# Designing an antibody Fv against a Clonostachys lumazine-binding protein

The target is a lumazine-binding protein from Clonostachys, possibly a single domain of it: MTSNAKPIPTAEYDAVIAAAQHYFDSLKKADRGLLEDAFHEDATMTGWFLNGTLSKGSYRDLYGYYKAYGPAVDIKARADVIGMTPTTAVVRAEMEGTPDNPYVDFLTLIKVDGKWKIISKVFHAYEKQ

The starting Fv, with VH and VL each numbered sequentially: VH: QVQLQQSGPGLVKPSGTLSLTCAVSGAPSSPLDFWSWVRQSPGRGLEWIGGILYSGFTKYSPSLKSRVTMSVDQPKNQFSLHLTSVTAADTAVYYCARLDAKGEYWGQGTLVTVSS VL: DIQLTQSPSSLSVSVGDRVTITCRASQAINKHLAWYQQKPGKAPKLLLYAASSLESGVPSRFSGSGSGTDFTLTISSLQPEDFATYYCQHDYYDIFFGGGTKVEIK

Structure prediction before any mutation:
């Protein structure tokens, strides 16, 4: 018999959003510790910069971004959960007011030891308005 | 493993231009790698001069900004420092470095003496 | 720009001593503070980042604390190889080094 139980409680959606919020806070403060809290140690970052170069590799490439641009003090960010299972999530992260240009990230998260961690970031860079 | 090899003259005349190059080997550079120049003199300690992303974005120390330029030569995987209008106060050991948490790498240093 | 002031400028100490070095930022820098060790004729070596995180391969006798403007490097029991000059460094907007603290044998 198929259960009619709600498969994902609202608290799990809140936890996924909180993990994304650590990432936004890390950008706002240029804070390596908050970044490491949000990302799984094996997490990757991939996307096209405006100059046509492809970034790929470890999420730790953001440390160079923080050194170059500093804190994104005027960041405006929004996270929307667009997919959820008990152990996986997809978040669309919208970011404006970043020092170089706006971004949209698709974040894939995995639940490890009771904590939601970003395992993959794929991003698109937009021109400034 | 990443290695940084510095080159450039060790003697520069007053009012001239100090020019140094750092060649990066052992791995391809990422667009977000941030490459720096740091100098050190006996009376002044360590001083960050500026940095450049492999993509070409530059950031300079406010105290040196008017005299400093940096550039990257992507095909050669090299980045360069130019400091104009030098005086005896610019005599120092100059280091190139990658100062990020993916691993810090330093060149061996180049003593540049400003003397006539 | 955000300046760093280290104190003391030098220390005369003995092997086994507890060593404390301070670094003060002119404005709040959260935990954007690193500590470097430098021996004569060598490039600086990173010891700690993010105020208190120990770099791989660095002995546990080194520790760091602080947030905001006031930061401390502690060597719990000084070893012969620890005689060196120590620098704090922030990377909050700019990159700036403190003036250094020379730790030398008494």
């Amino acid at each position: 018999m198929t259960s009619n139980a709600k498969p994902i409680p609202t608290a799990e959606y809140d936890a996924v959003i909180a993990a994304a919020q650590h990432y936004f806070d890390s950008l706002k403060k240029a804070d390596r510790g908050l970044l490491e809290d949000a990302f799984h140690e094996d997490a990757t970052m991939t996307g096209w910069f405006l100059n046509g170069t492809l970034s790929k590799g470890s999420y730790r490439d953001l440390y160079g971004y923080y050194k170059a641009y500093g804190p994104a003090v005027d960041i405006k960010a929004r996270a929307d959960v667009i997919g959820m299972t008990p152990t996986t999530a997809v978040v669309r992260a919208e970011m404006e007011g970043t020092p170089d240009n706006p971004y949209v990230d698709f974040l894939t998260l995995i639940k490890v030891d009771g904590k939601w961690k970003i395992i993959s970031k794929v991003f698109h860079a937009y021109e400034k308005q | 493993q990443v290695q940084l090899q510095q080159s450039g003259p060790g003697l520069v005349k007053p009012s001239g231009t100090l020019s140094l190059t750092c060649a990066v080997s052992g791995a391809p550079s990422s667009p977000l790698d941030f490459w720096s120049w740091v100098r050190q003199s006996p009376g002044r300690g360590l001083e960050w001069i500026g940095g450049i992303l492999y993509s070409g974005f530059t950031k300079y120390s406010p105290s040196l900004k008017s005299r400093v330029t940096m550039s990257v030569d992507q095909p050669k995987n090299q980045f360069s420092l130019h400091l104009t209008s030098v005086t005896a106060a610019d005599t120092a050991v100059y280091y190139c470095a990658r100062l990020d948490a993916k691993g810090e790498y330093w060149g061996q240093g180049t003593l540049v003496t400003v003397s006539s | 720009d955000i300046q760093l002031t280290q104190s003391p400028s030098s220390l005369s100490v003995s092997v086994g001593d507890r060593v404390t070095i301070t670094c003060r930022a002119s404005q709040a820098i959260n935990k954007h503070l690193a500590w470097y060790q430098q021996k004569p004729g060598k490039a600086p070596k990173l010891l700690l980042y993010a105020a208190s995180s120990l770099e791989s391969g660095v002995p546990s006798r080194f520790s760091g604390s602080g947030s905001g403007t006031d930061f401390t490097l502690t060597i719990s029991s000084l070893q012969p190889e620890d005689f060196a000059t120590y620098y704090c460094q922030h990377d909050y907007y700019d990159i700036f080094f403190g003036g250094g603290t020379k730790v030398e044998i008494k």

All structures and binding effects here are computed and await experimental confirmation.

## Mutant 1

The first replacement is arginine in place of VL Ser53, a CDR-L2 residue with no lasting target contact. The likely effect is that binding gets much stronger.

The arginine lies against target Gly33, hydrogen bonds to its backbone and forms salt bridges with Glu36 and Asp37. Its length and charge presumably let it engage an acidic stretch of helix beyond serine's reach. This mutant becomes the incumbent.

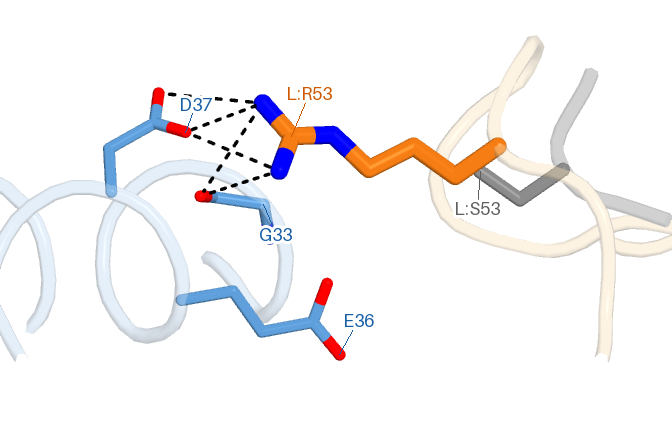
Arginine (orange) in place of VL Ser53 (gray), with target Gly33, Glu36 and Asp37 (blue). Here and below, any dashes link polar atoms that lie close in one sampled model; only those that persist from model to model count as bonds in the text.

## Mutant 2

Next comes tyrosine in place of VH Ala101, which sits in CDR-H3 against target Arg32, Arg60 and Tyr63. The replacement makes predicted binding much weaker.

The ring keeps Arg60 and Tyr63 but loses Arg32, and neighboring VH Lys102 no longer rests against target Asp61. Tyrosine is probably too bulky here. The incumbent stands.

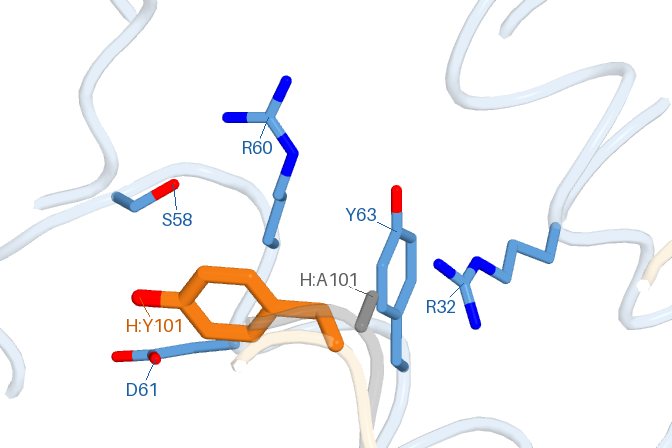
Tyrosine in place of VH Ala101, with target Arg32, Arg60, Asp61 and Tyr63.

## Mutant 3

Here we have histidine in place of VH Ser30 and asparagine in place of VL His32. The CDR-H1 serine hydrogen bonds to target Asp61; the CDR-L1 histidine leans on target Ala30 and bonds to the backbone of Lys29 and Ala30. Modeled together, the replacements appear to enhance binding.

VH His30 touches and hydrogen bonds to target Ser55 as well as Asp61, while the smaller VL Asn32 preserves the backbone bonds. The reach to Ser55 may help, though neither replacement is tested alone. Both pass into the new incumbent.

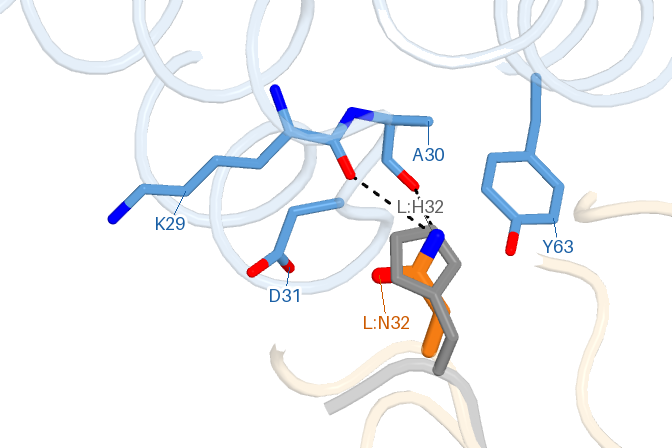
Asparagine in place of VL His32, with target Lys29, Ala30, Asp31 and Tyr63.

## Mutant 4

This mutant has tyrosine in place of both VH Phe34 and VH Phe57, and serine in place of VL Asp91. Phe34 covers target Lys67 and Ala68, Phe57 covers Ala68 and Tyr69, and Asp91 pairs with Lys67 and hydrogen bonds to Tyr63. The predicted call is sharply reduced binding.

No reliable complex emerges, so there are no new contacts to explain the loss. The incumbent stays.

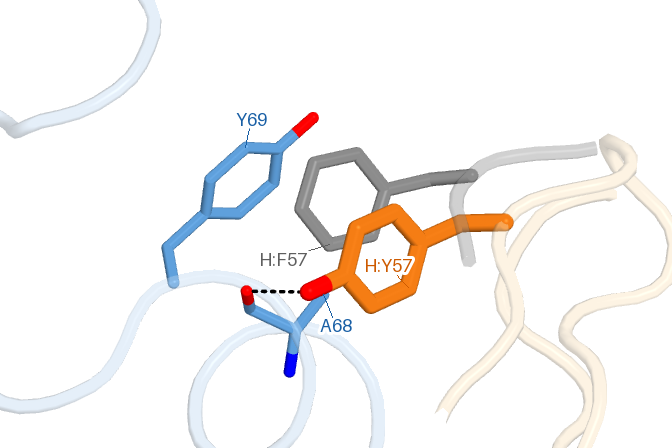
Tyrosine in place of VH Phe57, with target Ala68 and Tyr69.

## Mutant 5

Now the replacements are just tyrosine in place of VH Phe34, in CDR-H1, and serine in place of VL Asp91, in CDR-L3. Both old residues meet target Lys67. In silico, the pair should lower affinity greatly.

Again the binding mode is uncertain, so the VH Phe57 replacement is not needed for the loss. Altering these partners of Lys67 together may unsettle the site. Neither is kept.

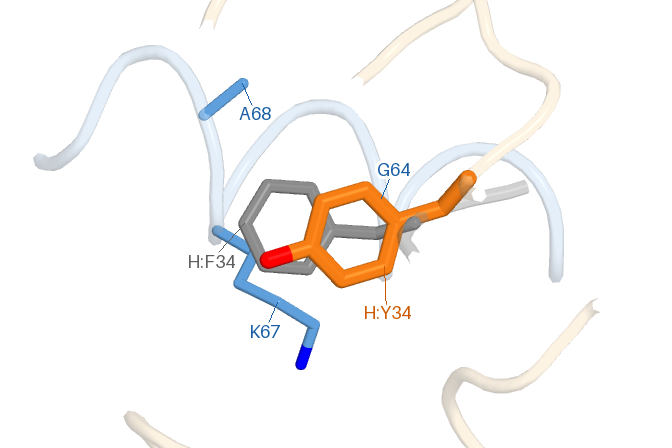
Tyrosine in place of VH Phe34, with target Gly64, Lys67 and Ala68.

## Mutant 6

Arginine goes in place of VH Leu53, which touches target Ala68. With it come serine in place of VL Tyr92 and tryptophan in place of VL Tyr93, whose rings both meet target Pro71. The likely effect is that binding gets much weaker.

VH Arg53 hydrogen bonds to target Tyr69, VL Ser92 bonds to the Ala30 backbone, and VL Trp93 spreads over Ala30, Gly70 and Pro71. However, VH Phe57 loses target Tyr69, and VH Ala101 loses Arg32 and Arg60. The new contacts apparently fail to repay the disturbed packing, and the incumbent holds.

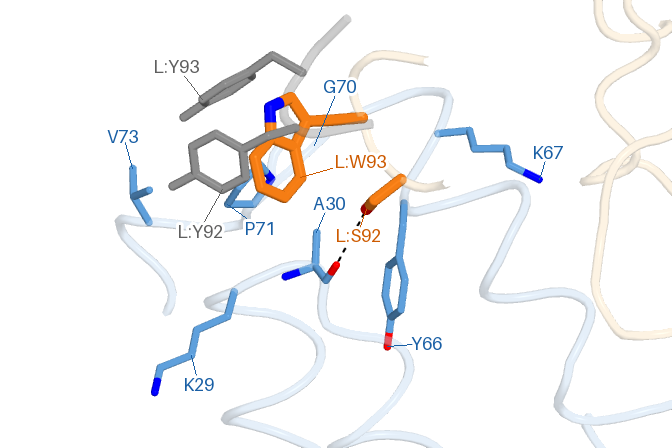
Tryptophan in place of VL Tyr93 and serine in place of VL Tyr92, with target Ala30, Gly70 and Pro71.

## Mutant 7

Here methionine in place of VH Leu53 accompanies tryptophan in place of VL Tyr93. The old residues touch target Ala68 and Pro71, respectively. The combination makes computed binding much weaker.

Both contacts survive, and methionine adds target Gly64. Elsewhere in CDR-H2, VH Phe57 loses target Tyr69 and VH Lys59 loses its bond to the Lys67 backbone. The larger reach of these side chains may displace their neighbors, but the blame cannot be divided. Both are dropped.

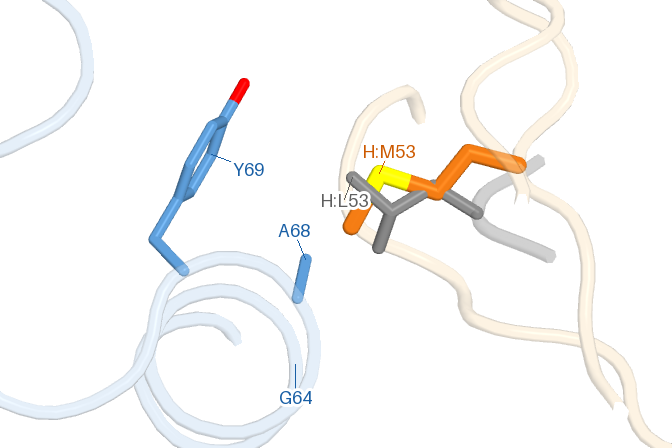
Methionine in place of VH Leu53, with target Gly64, Ala68 and Tyr69.

## Mutant 8

This one puts phenylalanine in place of VH Leu99, lysine in place of VH Ala101 and leucine in place of VL Tyr92. Leu99 only grazes target Lys67, Ala101 meets Arg32, Arg60 and Tyr63, and Tyr92 meets Pro71. As modeled, the set appears to impair binding.

VH Phe99 reaches target Arg32, Tyr63 and Lys67, while VL Leu92 trades Pro71 for Ala30. VH Lys101 pairs with target Asp61, but VH Lys102 gives up that same salt bridge, so the added charge probably buys little. The incumbent remains.

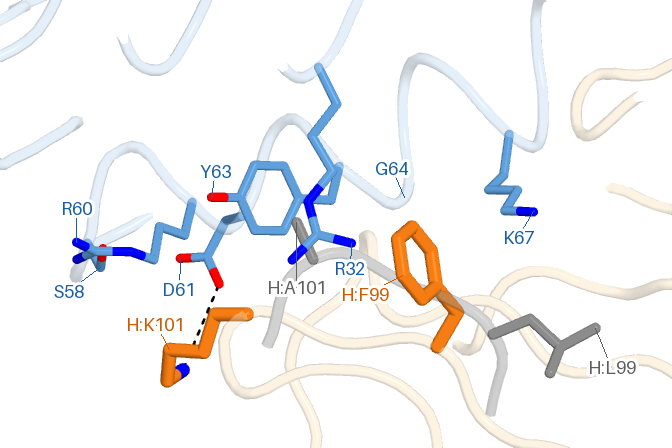
Lysine in place of VH Ala101 and phenylalanine in place of VH Leu99, with the old binder overlaid on the new pose near target Arg32, Asp61, Tyr63 and Lys67.

## Mutant 9

Serine goes in place of VH Phe34, proline in place of VH Ala101 and aspartate in place of VL Tyr49. The VH residues line the target helix from Arg60 to Ala68, while the framework tyrosine lies against Arg32 and hydrogen bonds to Glu36. The prediction is a large reduction in binding.

VL Asp49 pairs with target Arg32 and VH Pro101 retains Arg32 and Tyr63, but VH Ser34 scarcely reaches Lys67. VL Arg53 also loses its bond to target Gly33. Lost aromatic surface plausibly outweighs the new salt bridge. Nothing carries forward.

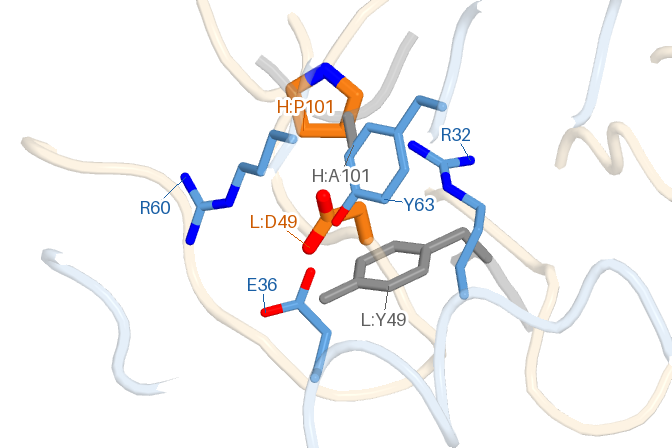
Proline in place of VH Ala101 and aspartate in place of VL Tyr49, with target Arg32, Glu36, Arg60 and Tyr63.

## Mutant 10

Charges are reversed, with glutamate in place of VH Lys59 and arginine in place of VL Glu55. The lysine hydrogen bonds to the backbone of target Lys67 and Ala68; Glu55 pairs with target Arg32. In silico, these reversals should lower affinity substantially.

VH Glu59 forms a salt bridge with target Lys67, but VL Arg55 finds no stable partner and the Fv shifts. Glutamate cannot donate hydrogen bonds to carbonyls at the helix end, and arginine may be repelled by Arg32, so either could contribute. The incumbent is unchanged.

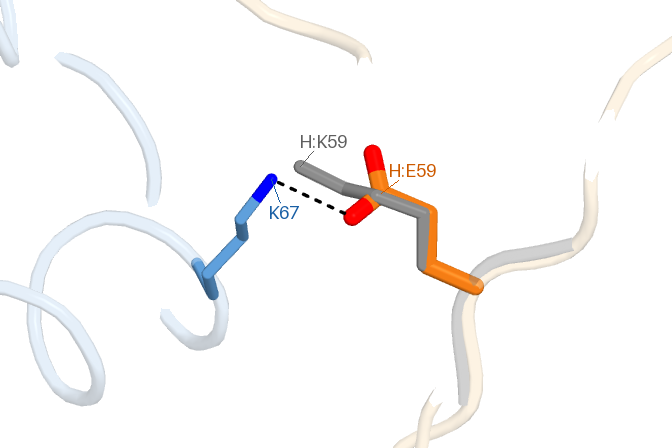
Glutamate in place of VH Lys59, with target Lys67 and the old binder overlaid on the new pose.

## Mutant 11

Tyrosine in place of VH Phe57 now comes alone, where CDR-H2 meets target Ala68 and Tyr69. The likely effect is that binding gets neither appreciably stronger nor weaker.

The ring keeps the same partners, and its hydroxyl seems to add nothing. The incumbent retains phenylalanine.

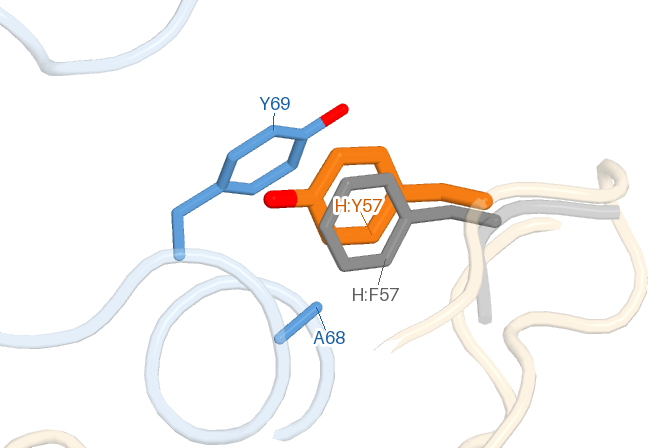
Tyrosine in place of VH Phe57, beside target Ala68 and Tyr69.

## Mutant 12

Tyrosine in place of VH Phe57, beside target Ala68 and Tyr69, is joined by lysine in place of VL Arg53, the partner of target Gly33, Glu36 and Asp37. This makes predicted binding weaker.

The tyrosine keeps the ring's contacts. Lysine still touches Gly33 but loses the backbone bond and the salt bridges. Since the tyrosine alone is about neutral, lysine is the probable cause, suggesting that arginine's broad guanidinium group matters beyond its charge. Neither is adopted.

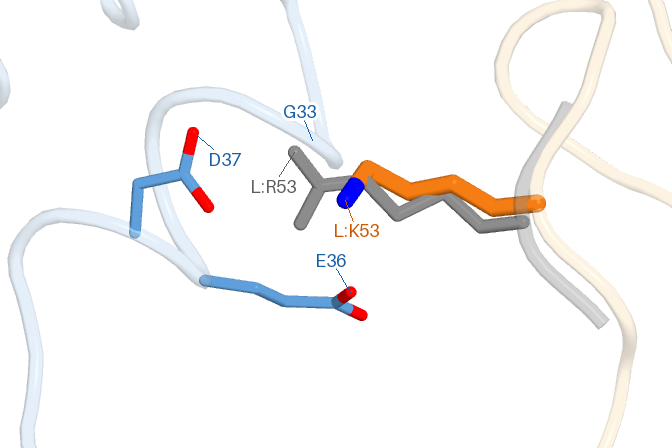
Lysine in place of VL Arg53, with target Gly33, Glu36 and Asp37.

## Mutant 13

The sole replacement is tyrosine in place of VH Phe34, over target Lys67 and Ala68. Modeled on its own, it appears to impair binding.

The ring holds its contacts, but VH Ala101 loses target Arg60 and VL Asp91 loses its bond to target Tyr63. Accommodating the hydroxyl may strain the surrounding interface. The incumbent stands.

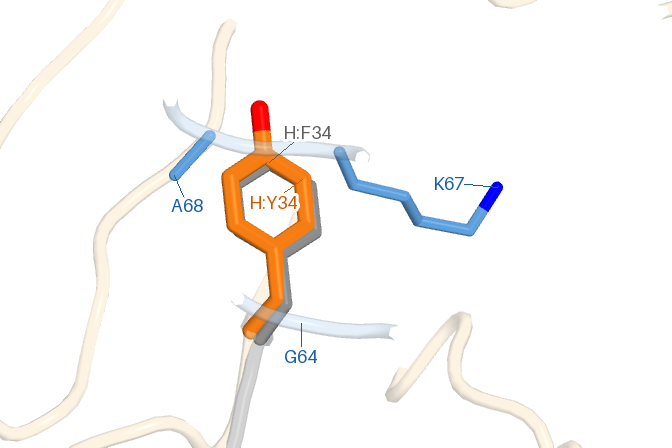
Tyrosine in place of VH Phe34, beside target Gly64, Lys67 and Ala68.

## Mutant 14

This mutant has tyrosine in place of VH Trp35, serine in place of VL Asp91 and glycine in place of VL Tyr93. Trp35 has no persistent target contact, Asp91 bonds to target Tyr63 and Lys67, and Tyr93 rests on Pro71. In silico, the combination should raise affinity.

VH Tyr35 stays off the target, VL Ser91 touches Lys67 without a salt bridge, and VL Gly93 merely brushes Gly70 and Pro71. VH Leu53, Leu99 and Ala101 gain target Tyr69, Tyr63 and Asp61, respectively, though other CDR-H3 contacts lapse. Smaller residues may let the loops settle differently, but the contacts do not clearly explain the gain. All three replacements enter the incumbent.

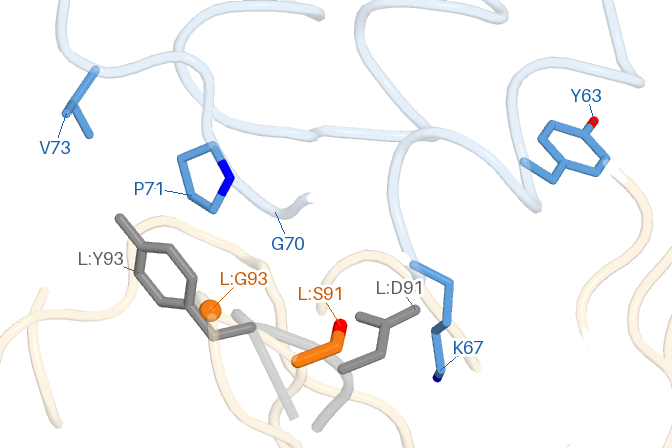
Serine in place of VL Asp91 and glycine in place of VL Tyr93, with target Tyr63, Lys67, Gly70 and Pro71.

## What the predictions favor

The best design is mutant 14, which also carries the replacements of mutants 1 and 3 and is predicted to bind far better than the start: VH: QVQLQQSGPGLVKPSGTLSLTCAVSGAPSHPLDFYSWVRQSPGRGLEWIGGILYSGFTKYSPSLKSRVTMSVDQPKNQFSLHLTSVTAADTAVYYCARLDAKGEYWGQGTLVTVSS VL: DIQLTQSPSSLSVSVGDRVTITCRASQAINKNLAWYQQKPGKAPKLLLYAASRLESGVPSRFSGSGSGTDFTLTISSLQPEDFATYYCQHSYGDIFFGGGTKVEIK

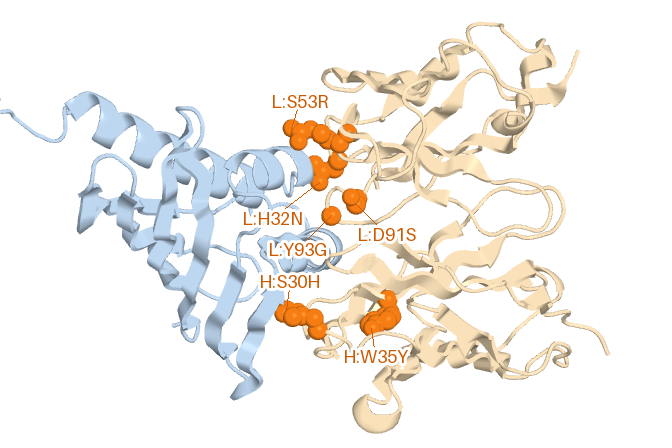
The final complex, with the target pale blue, the binder pale orange and side chains that differ from the start as orange spheres.

The predictions most clearly favor arginine at VL 53, facing target Glu36 and Asp37, with VL Tyr49 alongside. They favor hydrophobic cover for the target helix around Lys67, Ala68 and Tyr69, supplied by VH Phe34, VH Leu53 and either phenylalanine or tyrosine at VH 57. Hydrogen bond donors complete the site: VH His30 for target Ser55 and Asp61, and VL Asn32 and VH Lys59 for exposed backbone. VL 91 need not be acidic, although serine is favored only in the combination with VH Tyr35 and VL Gly93.

The predictions argue against tyrosine at VH 34, bulk at VH 101, lysine at VL 53 and the paired charge reversal at VH 59 and VL 55. Above all, they caution against judging a replacement by its own new contacts without checking what its neighbors lose.